# A nanobody against a Thermoplasmata cysteine methyltransferase

The target is a cysteine methyltransferase from Thermoplasmata, possibly one domain of it. Its site is a helical surface with adjoining loops, offering aromatic rings, charged side chains and exposed backbone.

Target sequence: MNLSEYTYYLVRQIPAGRISTYGAVAKALGNKRYARAVGKYMNKNPDADTMPCFKIVKSDGSLGGFGLGIDDKIRRLKKDGIDVKDGKIINFKQVFFDDFITEYPLKKNKL

Starting nanobody: EVQLVESGGGVVQPGGSLRLSCAASGFTIRFVEMYWYRQAAGIERELIASIFGSFVINYVDSVKGRFTISRDNSENTMYLQMNSLRAEDTGLYYCAKLKTYRELLTPVSLEDLYWGQGTLVTVSS

The two are predicted to dock like this:
Amino acid sequence: MNLSEYTYYLVRQIPAGRISTYGAVAKALGNKRYARAVGKYMNKNPDADTMPCFKIVKSDGSLGGFGLGIDDKIRRLKKDGIDVKDGKIINFKQVFFDDFITEYPLKKNKL
Amino acid sequence: EVQLVESGGGVVQPGGSLRLSCAASGFTIRFVEMYWYRQAAGIERELIASIFGSFVINYVDSVKGRFTISRDNSENTMYLQMNSLRAEDTGLYYCAKLKTYRELLTPVSLEDLYWGQGTLVTVSS
């Protein structure tokens, strides 16, 4: 199993105008303990233009880190229609997404 | 700078096989959504296959079971193995890369893609 591939697959499912959390992605991976690994993968980001790692924030609505810096994360969030003020998502409950499809990788990956 | 260079096109008889290559530069293909399109004369380009990662692979019905999309991350190259070729498979074949984020499983507009130059496949006796 390649945990990073599954993590990026989940992140790619987040719709435009929506965000998720490190914990929600970790839960979708099968264990909340993966939250630290998710944070590492979001910071690495394999392609800033096509992998929306900027959409992963902390459960309290604060932004967390980003490999291109926090100002860039804020810019990308705002461009996606996400309201950010004082380092927090203003409309968190309205934009939160956790309805991940988790069965697809298992059927394709022989795990 | 994103560049995509297709190769491997040619003339083949019905029932034959070809393997197309798409050499990519300016980005790493491993976690980027990549596509094969084809264009017959007088028709708009049509999606035929897509790949994301090692396991998210889709085909249109007309090529399922005959075409196989794959990639080699160490060579930064995507492939299309085309078997059991038919006359209706004749056309220009393009590889394409997504320009910017979009959610999976949504239709992709042609303007949202970077394109290669195309490689011609002719299936005739």

All structures and outcomes here are computed predictions, not measurements. Numbering runs sequentially along each chain. Substituted residues belong to the binder, and the partners they touch belong to the target. Each mutant is built on and compared with the baseline, the best design so far.

## CDR3 and the framework side of CDR2

Is Tyr59→Gln with Glu103→Ser likely to gain or lose affinity? Tyr59 has no steady partner, while Glu103 rests against target Pro15.

A large gain is predicted, and both substitutions enter the baseline. Ser103 hydrogen-bonds to the backbone of target Gln13, and binder Ile57 and Leu105 gain packing, although binder Lys97 loses its salt bridge. A small hydroxyl may suit this backbone edge, but Gln59, still without a partner, could contribute indirectly.

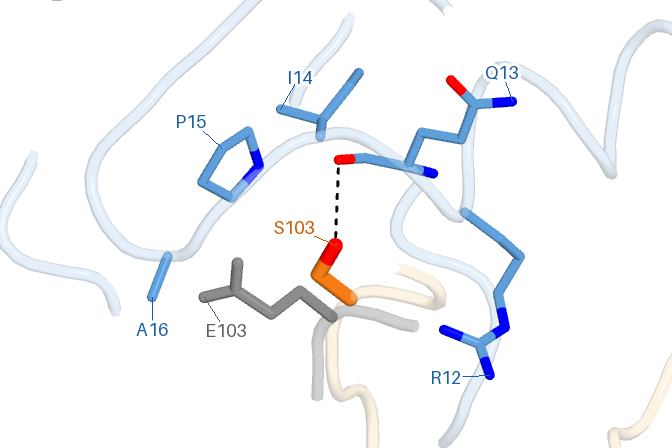
Glu103→Ser, with the old side chain gray, the new one orange and target residues, including Gln13 and Pro15, blue. The close-ups each come from a single predicted structure, whose polar contacts are dashed; some don't hold up in repeat predictions, and the text doesn't count them.

## Aromatic contacts along the helix

Would Phe31→Leu with Phe52→Tyr make binding stronger or weaker? Phe31 touches target Glu5, Tyr8 and Pro46; Phe52 touches Tyr8, Tyr9, Arg12 and Met51.

Much weaker, by prediction. Leu31 keeps only Pro46 and Tyr52 only Met51, so lost packing against the helix is the likely cost.

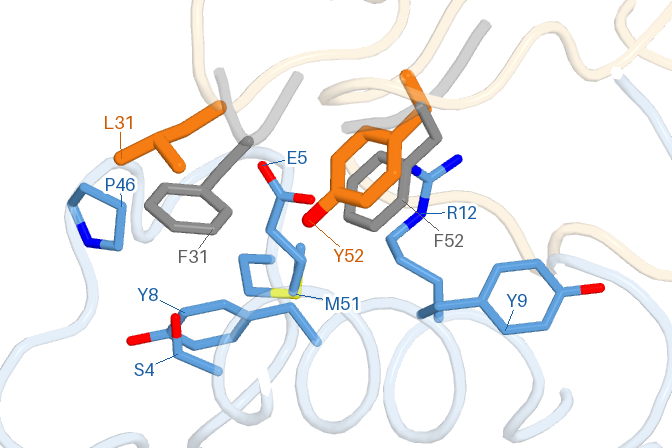
Phe31→Leu and Phe52→Tyr beside target Tyr8, Tyr9, Pro46 and Met51.

Is Phe55→Ser with Leu98→Val likely to hurt the interaction? Phe55 lies against target Glu5, Tyr6, Tyr9 and Tyr104, and Leu98 against Thr50.

Yes, it is expected to hurt badly. Val98 still reaches Thr50, but Ser55 retains only target Tyr104, now with a hydrogen bond. Serine probably cannot cover this tyrosine-rich patch as a ring does.

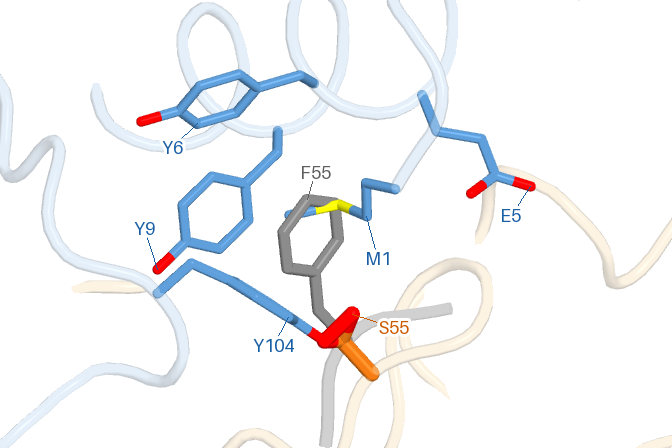
Phe55→Ser beside target Glu5, Tyr6, Tyr9 and Tyr104.

## The end of the helix

How would binding shift with Tyr101→Val and Arg102→Pro? Tyr101 contacts target Arg12, Thr50, Pro52 and Lys55 and hydrogen-bonds to the Ile14 and Asp49 backbones. Arg102's backbone bonds to Arg12.

Predicted binding weakens sharply. Both new residues merely graze the target. Valine lacks tyrosine's reach, and proline may distort the loop.

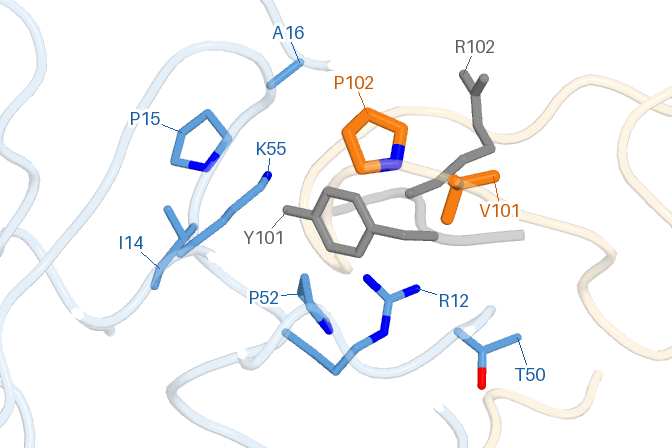
Tyr101→Val and Arg102→Pro beside target Arg12, Ile14, Thr50 and Lys55.

Does Ile57→Phe with Ser103→Lys strengthen binding? Ile57 leans on target Tyr9, and Ser103 bonds to the Gln13 backbone.

No, modelled binding is far weaker. The binder cannot be placed reliably, so contacts offer no explanation.

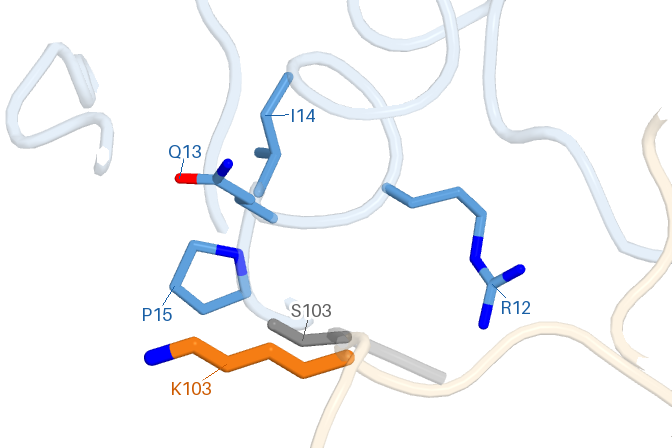
Ser103→Lys beside target Gln13 and Pro15.

## The acidic patches

Should Arg30→Gly with Val32→Thr raise or lower affinity? Arg30 forms a salt bridge with target Glu5, and Val32 sits against Asp47.

Predicted affinity falls. Gly30 has no steady partner and Thr32 only brushes Asp47; either loss could be responsible.

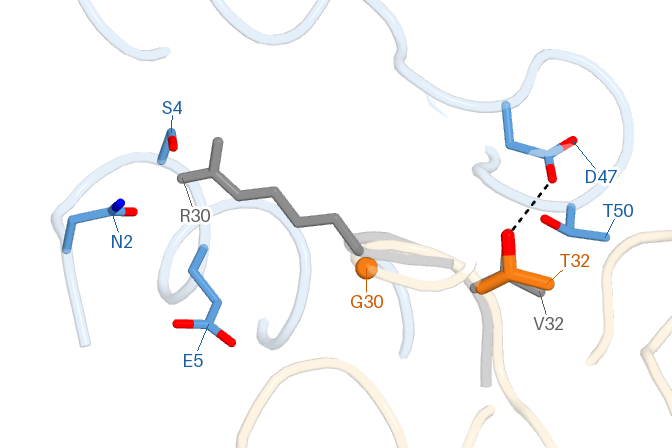
Arg30→Gly and Val32→Thr beside target Glu5 and Asp47.

Is binding stronger or weaker with Arg30→Tyr and Lys97→Asn? Arg30 pairs with target Glu5, while Lys97 skims Thr50.

Weaker, in the model. Tyr30 touches Glu5 without complementing its charge. The binder also shifts, losing packing at its positions 31, 32 and 98, which probably adds to the cost.

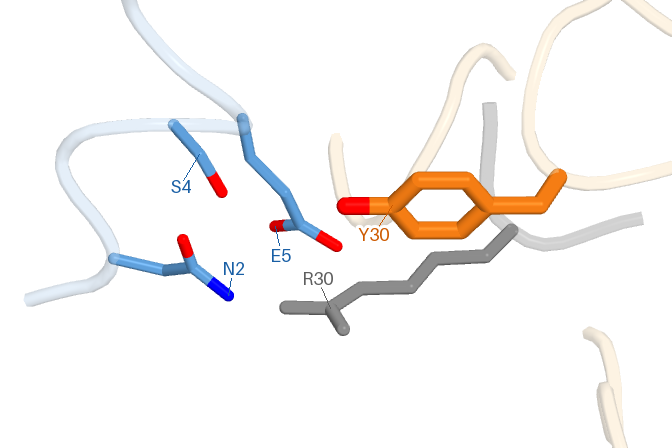
Arg30→Tyr beside target Asn2, Ser4 and Glu5.

Would Leu98→Trp with Thr100→Gly harm the interaction? Leu98 rests on target Thr50, and Thr100 lightly touches Asp49 and Thr50.

Yes, harm is predicted. Neither new residue holds a contact, and binder Tyr101 loses its backbone bond to target Asp49. Added bulk or flexibility may unsettle CDR3.

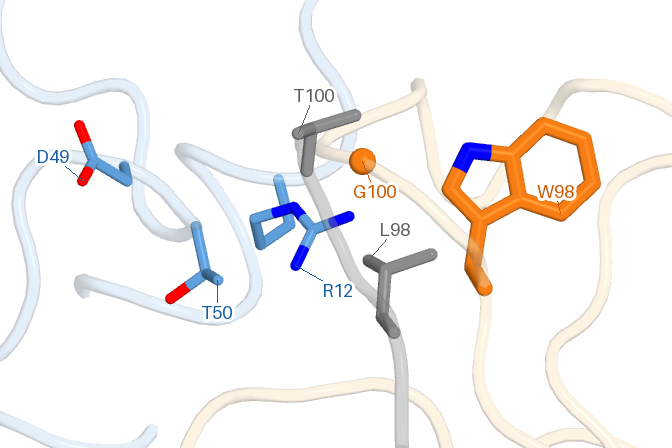
Leu98→Trp and Thr100→Gly beside target Asp49 and Thr50.

## Around target Arg12

What happens to binding with Glu33→Tyr and Leu105→Ile? Glu33 makes a salt bridge with target Arg12, and Leu105 contacts target Gln13 and Ile101.

It is expected to weaken greatly, and no dependable arrangement of the complex emerges. Removing Arg12's charge partner is a plausible but unproven cause.

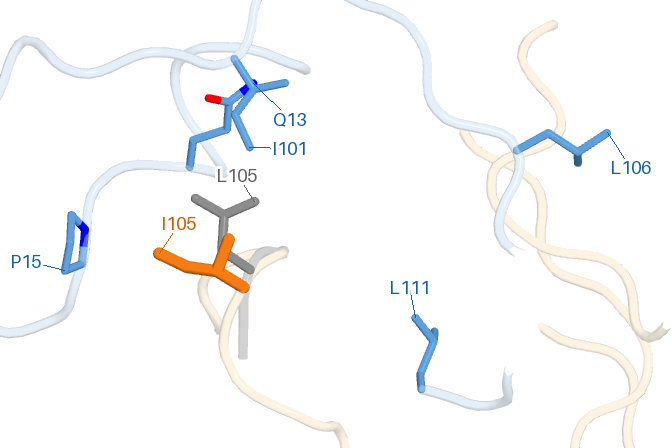
Leu105→Ile beside target Gln13, Ile101 and Leu106.

Does Arg30→His with Leu104→Val tighten binding? Arg30 pairs with target Glu5; Leu104 packs against Tyr9 and Arg12 and bonds backbone to backbone with Arg12.

No, computed binding is much weaker. His30 replaces the salt bridge with a hydrogen bond. Val104 keeps Arg12 but trades Tyr9 for Gln13, perhaps because it is too short to reach the ring.

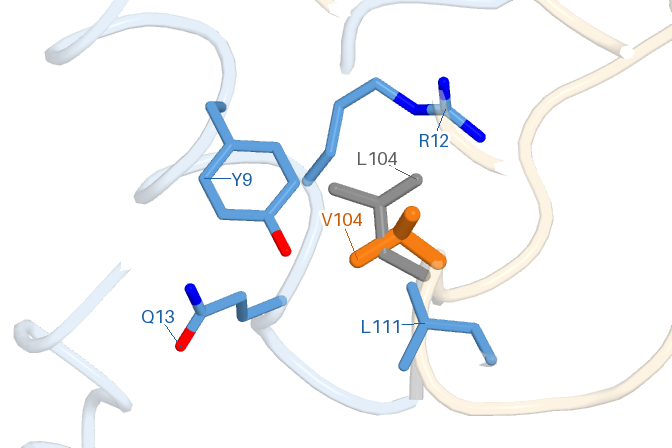
Leu104→Val beside target Tyr9, Arg12 and Gln13.

Is affinity likely to rise or fall with Val32→Ser and Tyr101→Asp? Val32 touches target Asp47, while Tyr101 spans from Arg12 and Ile14 to the Thr50 loop.

A fall is predicted, although Asp101 forms salt bridges with target Arg12 and Lys55. These apparently fail to offset the missing ring, the lost Ile14 bond and Ser32's faint contact with Asp47.

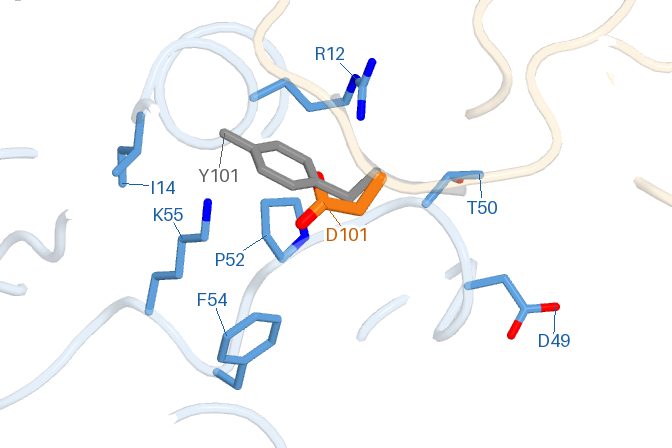
Tyr101→Asp beside target Arg12, Ile14 and Lys55.

Would Val56→Ile with Arg102→Ile give stronger or weaker binding? Val56 grazes target Pro105, and Arg102's backbone bonds to Arg12.

Stronger, by prediction, and both substitutions join the baseline. Ile102 keeps the backbone bond and Ile56 has no steady partner, so the contacts do not explain the gain. Removing a positive charge near target Arg12 might help.

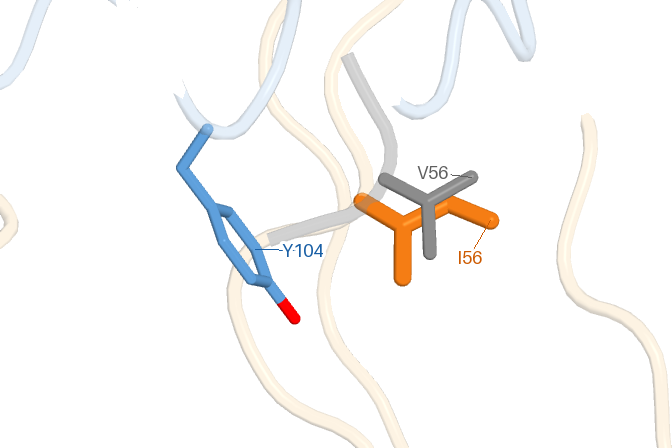
Val56→Ile beside target Tyr104.

## The helix face and its flanking loops

Is Gly53→Ser with Tyr101→Ala likely to damage the interaction? Gly53 hardly meets target Glu5; Tyr101 bonds to Ile14 and Asp49 and lies against Thr50, Pro52 and Lys55.

Yes, the predicted damage is large. Ser53 hydrogen-bonds to Glu5, but Ala101 keeps only Thr50 and the binder shifts, losing other CDR2 contacts. The tyrosine may help hold the binder's orientation.

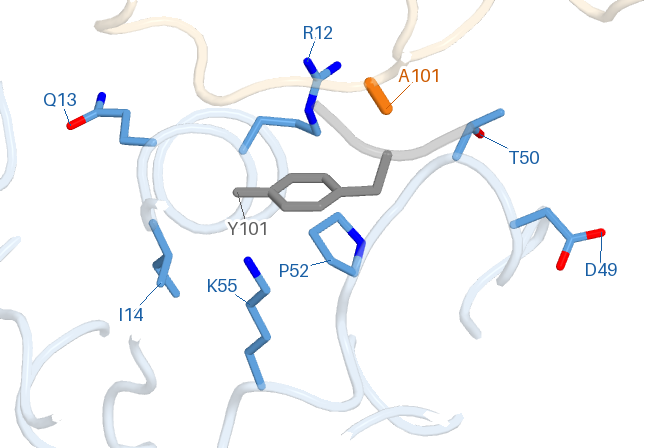
Tyr101→Ala beside target Ile14, Asp49, Thr50 and Lys55.

How would binding respond to Phe31→Tyr with Leu105→Asn? Phe31 contacts target Glu5, Tyr8 and Pro46, and Leu105 contacts target Ile101.

It weakens greatly in the model. Tyr31 keeps its packing and adds a hydrogen bond to target Ser4, while Asn105 scarcely reaches Ile101. A polar amide probably suits that hydrophobic partner poorly, though the added hydroxyl may also carry a cost.

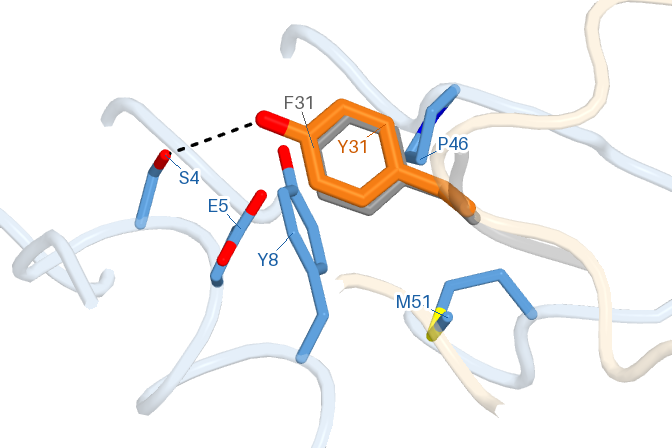
Phe31→Tyr beside target Ser4, Glu5, Tyr8 and Pro46.

Does Tyr101→Ala strengthen binding when paired with Leu105→Phe? Tyr101 links target Ile14 with the Thr50 loop and Lys55, and Leu105 touches target Ile101.

No, predicted binding is weaker. Phe105 spreads over target Tyr9, Gln13 and Ile101, but Ala101 loses Ile14 and Lys55. The wider packing may compensate only partly.

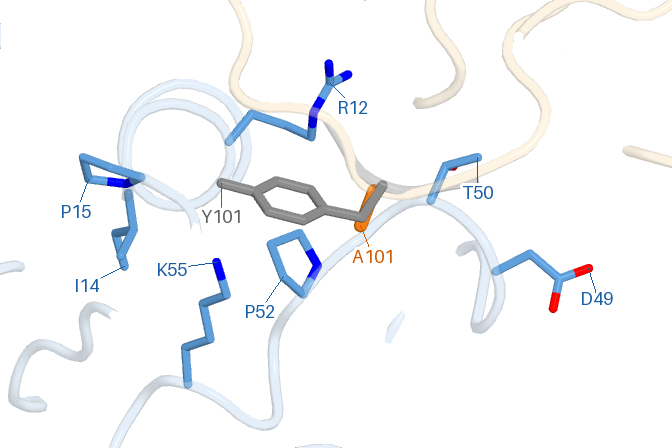
Tyr101→Ala beside target Ile14, Thr50, Pro52 and Lys55.

Should Phe52→Tyr with Leu104→Ile gain or lose affinity? Both original residues touch target Tyr9 and Arg12, and Phe52 also meets Tyr8 and Met51.

A large loss is predicted. Those contacts survive and Ile104 adds Gln13, though binder Leu98 leaves target Thr50. The contacts explain little; this region may tolerate an extra hydroxyl or altered branching poorly.

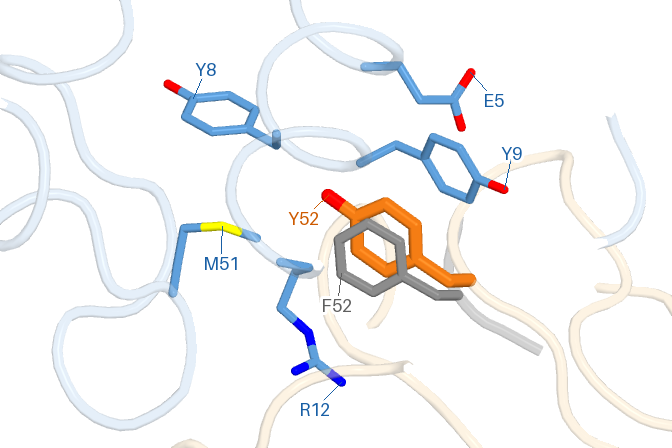
Phe52→Tyr beside target Tyr8, Tyr9, Arg12 and Met51.

## Around target Glu5

Is a mutant with Phe31→Val and Ser54→Gln a stronger or weaker binder? Phe31 covers target Glu5, Tyr8 and Pro46, and Ser54 hydrogen-bonds to Glu5.

Weaker, as computed. Gln54 preserves the bond, but Val31 reaches only Pro46, suggesting that the lost ring matters.

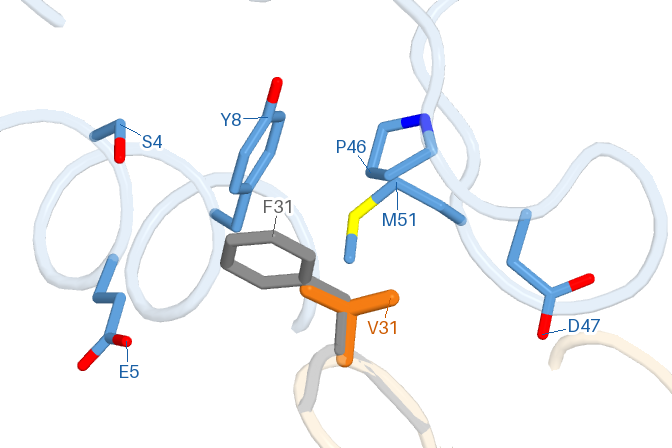
Phe31→Val beside target Glu5, Tyr8 and Pro46.

Would Gly53→Leu with Ser54→Arg hurt the interaction? Gly53 only brushes target Glu5, to which Ser54 hydrogen-bonds.

No, it is predicted to help, and both substitutions are kept. Leu53 packs against target Glu5 and Tyr8, and Arg54 forms a salt bridge with Glu5. Added surface and complementary charge probably outweigh some rearranged packing at binder Phe31 and Phe52, though neither substitution is tested alone.

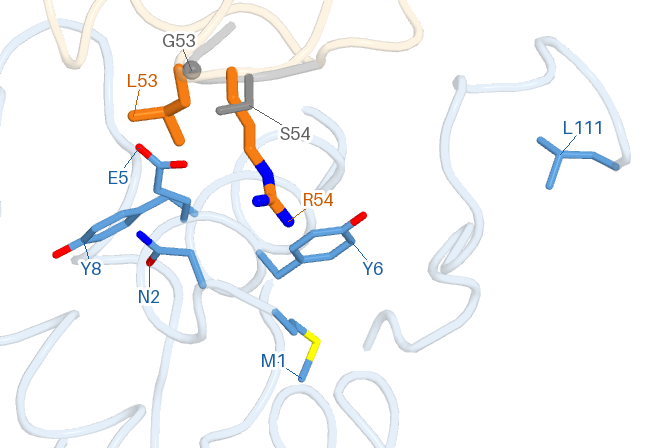
Gly53→Leu and Ser54→Arg beside target Glu5 and Tyr8.

## What the target wants from a binder

The best design carries Gly53→Leu, Ser54→Arg, Val56→Ile, Tyr59→Gln, Arg102→Ile and Glu103→Ser, and is predicted to bind far better than the start.

Its sequence: EVQLVESGGGVVQPGGSLRLSCAASGFTIRFVEMYWYRQAAGIERELIASIFLRFIINQVDSVKGRFTISRDNSENTMYLQMNSLRAEDTGLYYCAKLKTYISLLTPVSLEDLYWGQGTLVTVSS

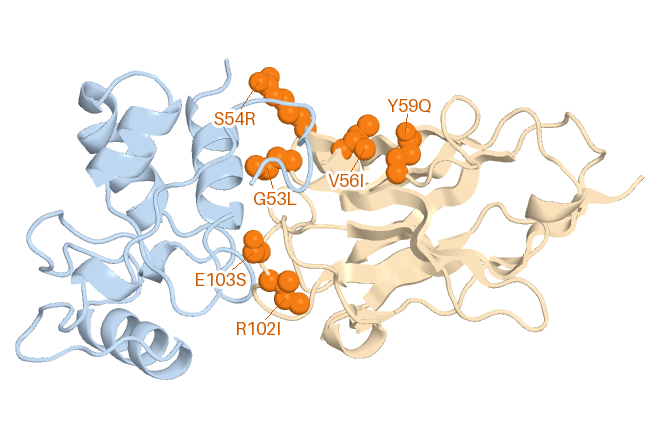
The final complex, with the target pale blue, the binder pale orange and side chains that differ from the start as orange spheres.

Because substitutions come in pairs, preferences at single positions are inferences. Along the target's tyrosine-rich helix, the predictions favor phenylalanine at binder positions 31, 52 and 55, with leucine at 53 and 104. They also favor complementary charges: binder Glu33 for target Arg12, and arginine at binder positions 30 and 54 near target Glu5.

In CDR3, they favor Tyr101 for both packing and hydrogen bonding, a backbone at 102 able to bond to target Arg12, and a small hydroxyl at 103. Binder Val32, Leu98 and Leu105 supply nonpolar contact with the target's loops.

The predictions argue against shrinking the aromatic side chains, adding a hydroxyl at 52, placing proline at 102, using beta-branched residues at 104 or making 105 polar. A new hydrogen bond or salt bridge often fails to rescue a mutant that gives up aromatic packing.